Interviewer: How does an antibody grip a largely helical surface where exposed hydrophobic side chains sit beside charged ones? That is the problem posed by this lysozyme inhibitor LprI family protein from an unclassified Aquirufa, possibly a single domain of it.

The target sequence is: MKKTLTILFLCLCSSISYAQSQWDMTMESDREFKKADKELNVVYQKILTKYAKNTEFIKALRESERLWVKFRLAELNMRFPGTDKKYYGSVLPMCVNGLAERITKKRIAELKQWLKPQKDGEVCTGSIGDTTAD

The starting antibody Fv is: VH: EVQLVQSGAEVKKPGESLKISCKGSGYDLIMAFDSWVRQMPGKGLEWMGFIYVFSSVTNYAPSFQGQVTISADKSISTAYLQWSSLKASDTAMYYCARIVIYDDGPAFLSWGQGTLVTVSS VL: DIQMTQSPSSLSASVGDRVTITCRASQSISSYLAWYQQKPGKAPKLLIYAASSLQSGVPSRFSGSGSGTDFTLTISSLQPEDFATYYCQQGYSAPLTFGQGTKVEIK

Predicted starting complex, target first:
Amino acid sequence: MKKTLTILFLCLCSSISYAQSQWDMTMESDREFKKADKELNVVYQKILTKYAKNTEFIKALRESERLWVKFRLAELNMRFPGTDKKYYGSVLPMCVNGLAERITKKRIAELKQWLKPQKDGEVCTGSIGDTTAD
Amino acid sequence: EVQLVQSGAEVKKPGESLKISCKGSGYDLIMAFDSWVRQMPGKGLEWMGFIYVFSSVTNYAPSFQGQVTISADKSISTAYLQWSSLKASDTAMYYCARIVIYDDGPAFLSWGQGTLVTVSS
Amino acid sequence: DIQMTQSPSSLSASVGDRVTITCRASQSISSYLAWYQQKPGKAPKLLIYAASSLQSGVPSRFSGSGSGTDFTLTISSLQPEDFATYYCQQGYSAPLTFGQGTKVEIK
Repeated sequence: MKKTLTILFLCLCSSISYAQSQWDMTMESDREFKKADKELNVVYQKILTKYAKNTEFIKALRESERLWVKFRLAELNMRFPGTDKKYYGSVLPMCVNGLAERITKKRIAELKQWLKPQKDGEVCTGSIGDTTAD
Repeated sequence: EVQLVQSGAEVKKPGESLKISCKGSGYDLIMAFDSWVRQMPGKGLEWMGFIYVFSSVTNYAPSFQGQVTISADKSISTAYLQWSSLKASDTAMYYCARIVIYDDGPAFLSWGQGTLVTVSS
Repeated sequence: DIQMTQSPSSLSASVGDRVTITCRASQSISSYLAWYQQKPGKAPKLLIYAASSLQSGVPSRFSGSGSGTDFTLTISSLQPEDFATYYCQQGYSAPLTFGQGTKVEIK
């Protein structure tokens, strides 16, 4: 069983009877989020390099990513408001990391559009594929 | 890069309270696991517990459960270690450390500079 | 709790010597072991993670080996700056535990 699936299952079901330590599941969730976050940074850097001559796009991209990082935190605060650790218990770190990972993977997919080949006939692409100097 | 800056050295008397701090910088510190590690004079390293800064969820080593309080203020990316009534045996160096999760388990990559706590009559 | 036992407690060696420090876990910890160096008055510094992986910026004269219960830190050619205390630490289960330390003194 993949460790990622085990963590998601734990967040959805508190009756797991396996001998897997909660320590392992907490550490795995943190590792999976940080792996996704690292991939996001890799994709972001590839776009910065590919579009370096399009300075107006690069400026907009940097601002978009700055705001998006703040948005990710706000989404976590919206889902998991408050600081009462009695109510949320020891599973809360796994749940927060799971949501952060999911949100980050959605952003990765969105940004990867700037790295895909353009197909003939696509409309509403905007800056996607526009690597020319401005 | 994560940097951890601890509050300054403390000289205290038995029975006094104390709260020392560890302020982090760098990426997303509130989704981090910060640990406290004690080192008594001339002795080795002892893991005291950790806090998940975002939620303030704590896990204490058994020998420190009920002896100290670990807390955090996520709005300023700061973790705390706190005693309600110090004992002379609390005299030690206290480090905060950031857990980094490798495929083969956690390790402490980033360490604060340490806070020396001296408790004497 | 997983007990970590280091051997030796201290040693004296000359510059250029090969130094070996061992660490034994009270139960299998797979490869969930880290090694730290601590100089007097300084915070510990991570040397080895995952039993054998060298942390970035650590000199290649340091190496780690082992799995299960028995682990070794080796310094292939001791340098004057390697005077320090060395700790192993298991990351397999909470509570996280350290070995008692090995003090390395240079003659």

Designer: All structures and outcomes here are a structural model's predictions, plausible but untested. Numbering runs sequentially along each chain. Initially, heavy CDR-H2 covers a hydrophobic patch including target Leu73, Leu76, Leu92, Pro93 and Val96. CDR-H3 meets target Met27, Asp30 and Arg31, while both chains surround target Trp23. Each trial is compared with the parent, the best design so far.

Interviewer: After heavy p.Asp103Leu, in CDR-H3, does the antibody bind more or less avidly?

Designer: Less avidly, the model predicts. Heavy Asp103 forms a salt bridge with target Arg31, which leucine cannot do. The mutant has no reliable pose, so blaming the lost charge pair is an inference.

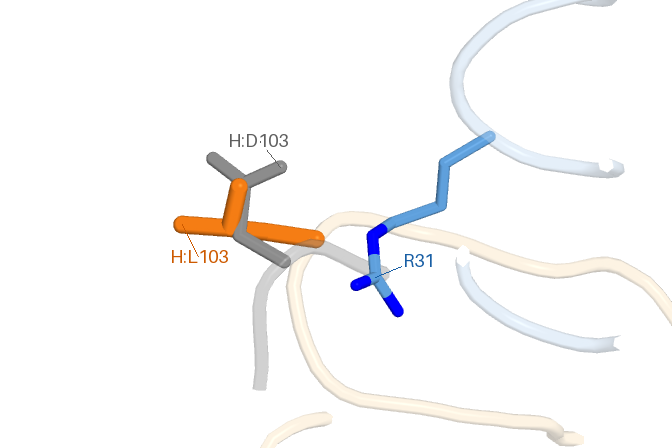
Heavy p.Asp103Leu beside target Arg31, with the old side chain gray, the new one orange and target residues blue. Throughout, dashed lines are the polar contacts of just the one model drawn; the description keeps to bonds found in a majority of the models.

Interviewer: Is heavy p.Ser55Gly, in CDR-H2, an upgrade over the parent?

Designer: Yes, a predicted upgrade, and it becomes the parent. Serine rests against target Leu92, whereas glycine only grazes it. The pose shifts, and heavy Ile30 trades target Leu73 for target Phe33 and Leu76. Glycine's backbone freedom may let the antibody settle more comfortably.

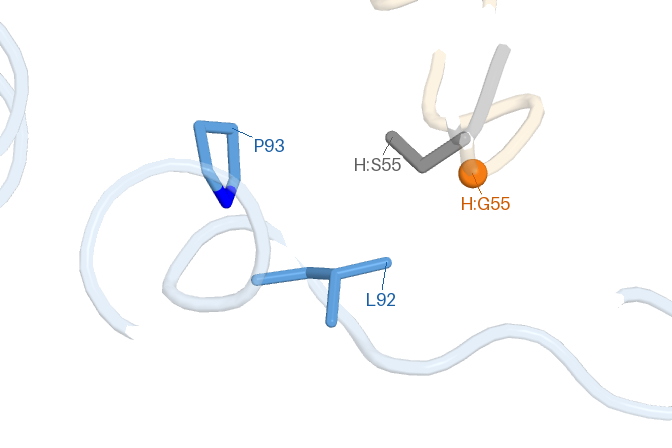
Heavy p.Ser55Gly near target Leu92 and Pro93.

Interviewer: Does heavy p.Phe33Tyr with light p.Gly91Ala/p.Tyr92Ile give better affinity?

Designer: No, predicted affinity is about equal, so the parent stays. In CDR-H1, tyrosine keeps phenylalanine's packing on target Thr26 and Pro93 and adds a hydrogen bond to target Asn97. In CDR-L3, Ala91 retains a backbone hydrogen bond to target Trp23, and Ile92 gains one. New hydrogen bonds may merely replace those made with water.

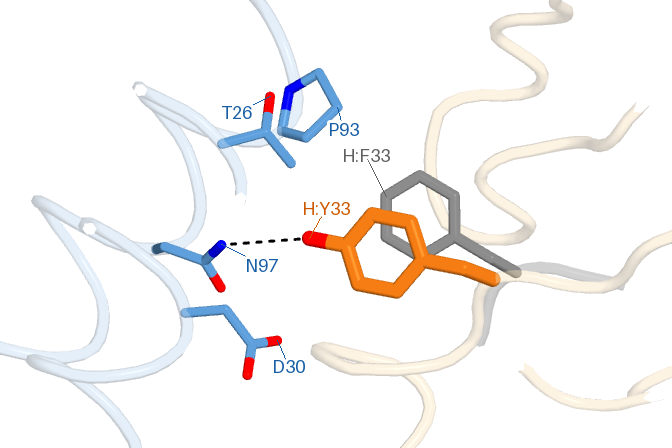
Heavy p.Phe33Tyr among target Thr26, Asp30, Pro93 and Asn97.

Interviewer: With heavy p.Gly105Thr, in CDR-H3, is binding tighter or looser?

Designer: Looser, by prediction. Glycine brushes target Met27, while threonine makes no lasting contact. Heavy Asp104 gains a salt bridge to target Arg31, so the contacts don't explain the decline. Perhaps the branched side chain strains the loop.

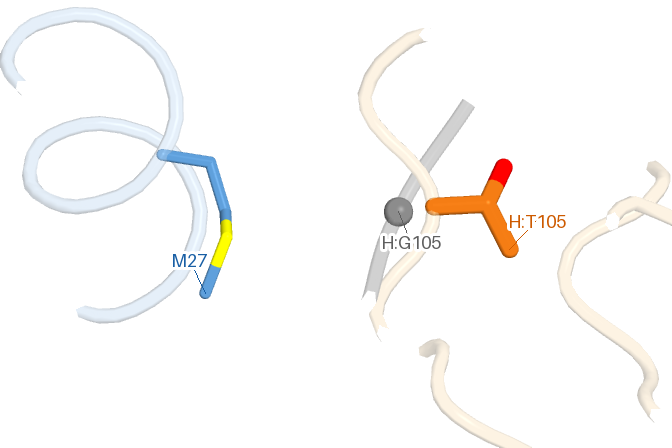
Heavy p.Gly105Thr near target Met27.

Interviewer: Is heavy p.Tyr52Glu/p.Ser56Asn/p.Tyr102Arg an upgrade?

Designer: No, it is a large predicted downgrade, with no dependable pose. In the parent's CDR-H2, Tyr52 lies against target Leu92, Pro93 and Val96, and Ser56 has no consistent contact. Tyr102, in CDR-H3, skims target Arg31. Glutamate on a hydrophobic patch and arginine near arginine are both suspect, but this trial cannot separate them.

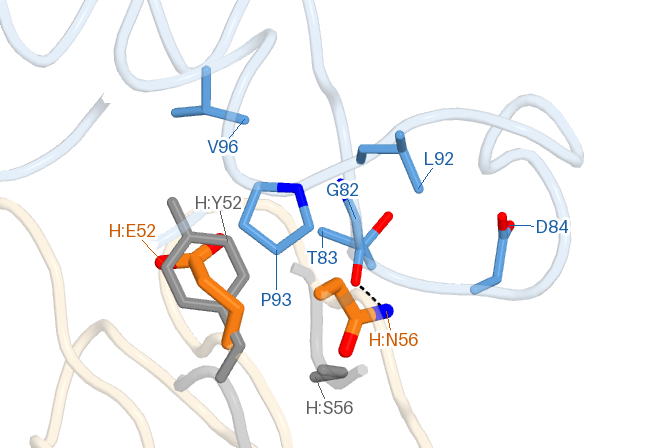
Heavy p.Tyr52Glu/p.Ser56Asn with target Thr83, Asp84, Leu92, Pro93 and Val96.

Interviewer: Does heavy p.Phe33Leu improve affinity?

Designer: No, computed affinity is about the same, and the parent stands. Leucine keeps the contact with target Thr26 but loses target Pro93, while heavy Met31 picks up target Phe33 and Lys34. An aromatic ring seems dispensable here, perhaps because neighbors compensate.

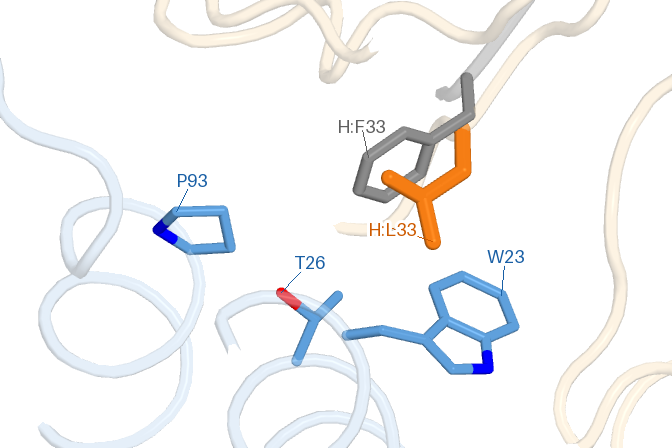
Heavy p.Phe33Leu with target Trp23, Thr26 and Pro93.

Interviewer: After heavy p.Ile101Gly, in CDR-H3, does it bind more or less avidly?

Designer: Less avidly, the prediction suggests. Isoleucine sits against target Met27 and Asp30, and with glycine no trustworthy pose emerges. Removing the side chain probably leaves a gap against that helix.

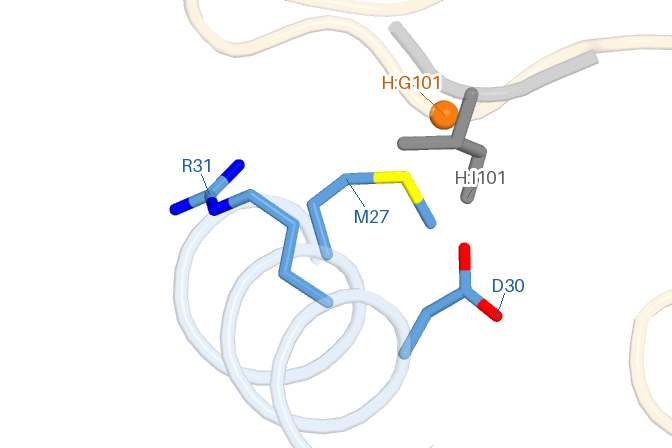
Heavy p.Ile101Gly facing target Met27, Asp30 and Arg31.

Interviewer: Is heavy p.Phe54Leu, in CDR-H2, a step up?

Designer: No, a predicted step down. The phenyl ring nestles among target Leu73, Leu76, Asn77 and Val96. The mutant's placement is uncertain, but leucine, though hydrophobic, is presumably too small or the wrong shape to span that patch.

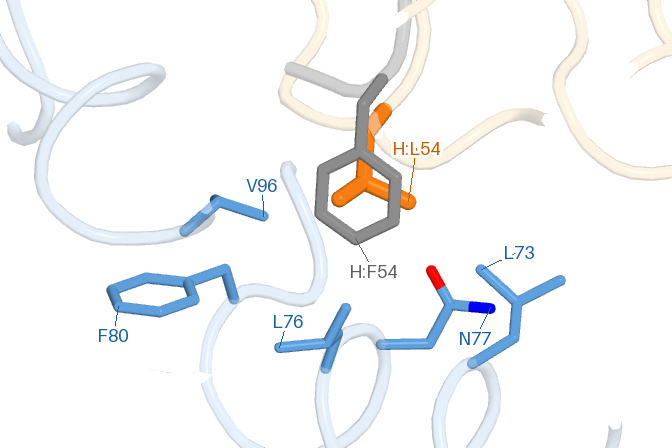
Heavy p.Phe54Leu among target Leu73, Leu76, Asn77, Phe80 and Val96.

Interviewer: Does heavy p.Tyr52Glu alone give better affinity than the parent?

Designer: No, far poorer predicted affinity, again without a reliable pose. So this mutation is enough for a large loss, though that does not clear its earlier companions. Covering target Leu92, Pro93 and Val96 with a carboxylate instead of a ring would likely sacrifice packing and bury an unpaired charge.

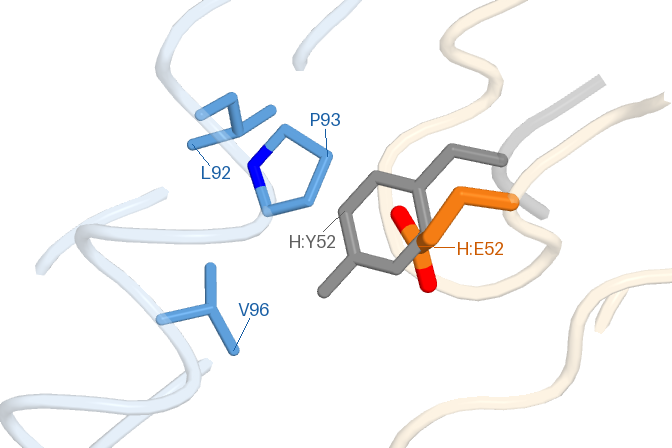
Heavy p.Tyr52Glu over target Leu92, Pro93 and Val96.

Interviewer: After heavy p.Ile101Gln, is binding more or less avid?

Designer: Far more avid in the model, and this becomes the parent. Where isoleucine only packs against target Met27 and Asp30, glutamine lies along target Asp30 and Arg31 and hydrogen-bonds to that aspartate. A neutral amide plausibly suits this charged stretch, offering both contact and a polar partner. The pose also shifts: heavy Ile30 returns to target Leu73, and heavy Met31 gains a backbone hydrogen bond to target Lys34.

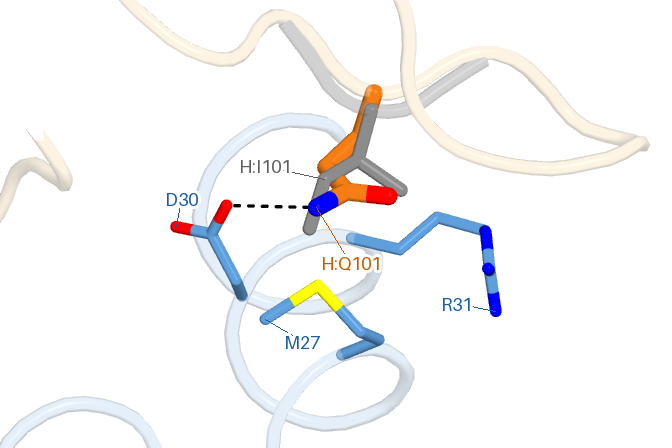
Heavy p.Ile101Gln with target Met27, Asp30 and Arg31, the old binder laid onto the new pose.

Interviewer: Is heavy p.Val57Ile/p.Gln101Trp with light p.Ser93Trp an upgrade?

Designer: No, it is a predicted downgrade. Heavy Trp101 spreads over target Trp23, Thr26, Met27 and Asp30 but lacks glutamine's hydrogen bond. In CDR-H2, Ile57 keeps target Leu92 and exchanges target Pro93 for Lys85. Light Trp93 reaches target Ser21 and Gln22, where serine only grazed target Gln20 and Trp23. The shifted pose also brings heavy Asp28 near target Asp37, a likely repulsion. No single mutation can be blamed.

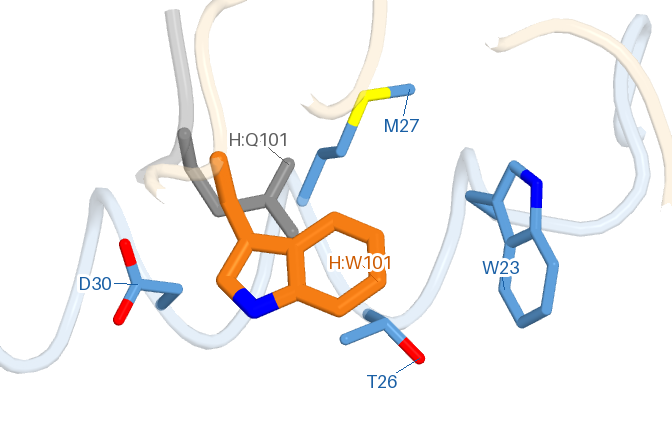
Heavy p.Gln101Trp with target Trp23, Thr26, Met27 and Asp30, the old binder laid onto the new pose.

Interviewer: Does heavy p.Phe33Ile/p.Gly55Phe/p.Gln101Gly give better affinity?

Designer: No, predicted affinity is much poorer, and no convincing pose remains. Heavy Phe33's ring, now resting on target Thr26, Met27, Asp30 and Pro93, is gone, as is the glutamine that bonds to target Asp30. Phenylalanine also adds bulk where glycine skims target Thr83 and Leu92. Any of these could contribute.

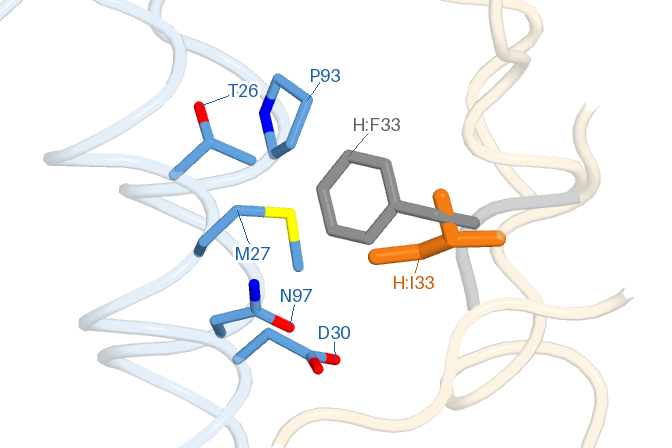
Heavy p.Phe33Ile with target Thr26, Met27, Asp30, Pro93 and Asn97.

Interviewer: After heavy p.Phe50Leu/p.Thr58Asn/p.Val100Gln, does it bind more or less avidly?

Designer: More avidly, the model indicates, so all three carry forward. In CDR-H2, Leu50 packs against target Trp23 just as phenylalanine does. Heavy positions 58, in CDR-H2, and 100, in CDR-H3, make no steady target contact before or after. Heavy Phe54 and Lys74 even lose their contacts with target Thr83. The contacts leave the gain unexplained, and it belongs to the set as a whole.

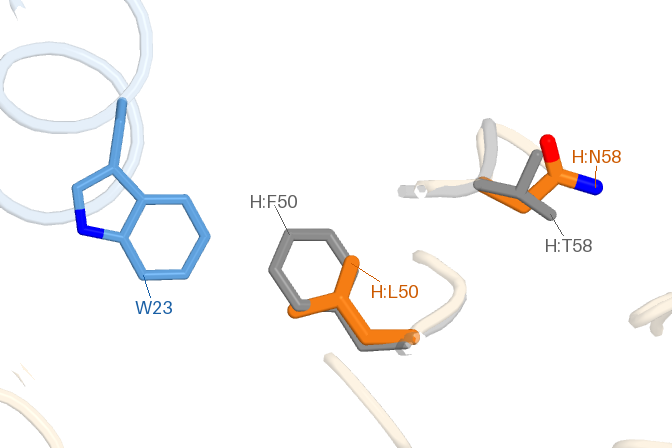
Heavy p.Phe50Leu/p.Thr58Asn with target Trp23.

Interviewer: Is heavy p.Gln101Gly on its own an upgrade?

Designer: No, a large predicted downgrade. The hydrogen bond to target Asp30 disappears along with the packing on target Asp30 and Arg31, and glycine merely brushes target Met27. The pose shifts, and heavy Leu29 loses target Phe33 and Lys34. This supports the idea that glutamine helps anchor the whole arrangement.

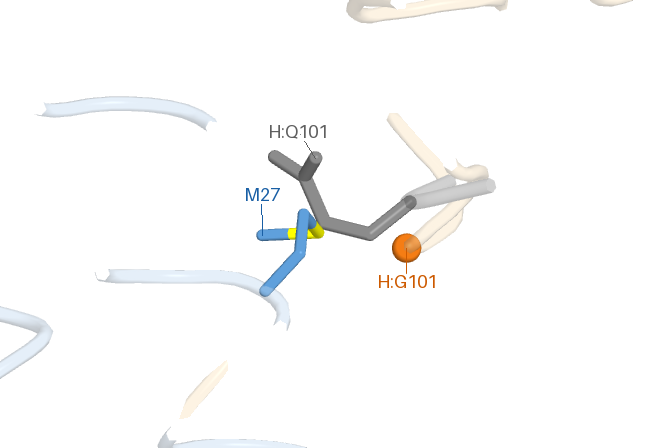
Heavy p.Gln101Gly near target Met27, the old binder laid onto the new pose.

Interviewer: Which design comes out best overall?

Designer: The one with heavy p.Phe50Leu/p.Ser55Gly/p.Thr58Asn/p.Val100Gln/p.Ile101Gln and an unchanged light chain. It is predicted to bind far better than the start, with a confidently modelled interface.

Its sequence is: VH: EVQLVQSGAEVKKPGESLKISCKGSGYDLIMAFDSWVRQMPGKGLEWMGLIYVFGSVNNYAPSFQGQVTISADKSISTAYLQWSSLKASDTAMYYCARIQQYDDGPAFLSWGQGTLVTVSS VL: DIQMTQSPSSLSASVGDRVTITCRASQSISSYLAWYQQKPGKAPKLLIYAASSLQSGVPSRFSGSGSGTDFTLTISSLQPEDFATYYCQQGYSAPLTFGQGTKVEIK

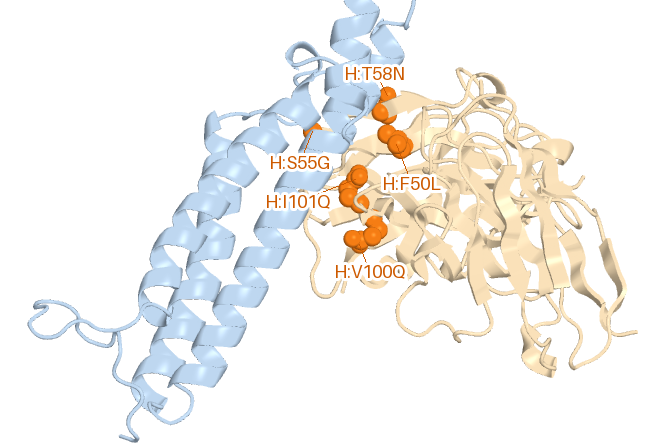
The whole final complex, with the target pale blue, the binder pale orange and side chains that differ from the start as orange spheres.

Interviewer: What does this target want from a binder?

Designer: The predictions favor aromatic rings at heavy 52 and 54 over the hydrophobic patch, with glycine beside them at 55. At the charged stretch, they favor glutamine at heavy 101 to partner target Asp30, and keeping heavy Asp103, which initially pairs with target Arg31. Heavy Leu29, Ile30 and Met31 add hydrophobic packing, while heavy Leu50 and light Ala94 and Leu96 enclose target Trp23. Heavy 33 appears more forgiving, accepting leucine in an earlier parent.

In the heavy chain, they argue against a negative charge at 52, leucine at 54 or 103, glycine at 101 and threonine at 105. Matching each part of this surface with suitable chemistry appears to matter more than simply adding contacts.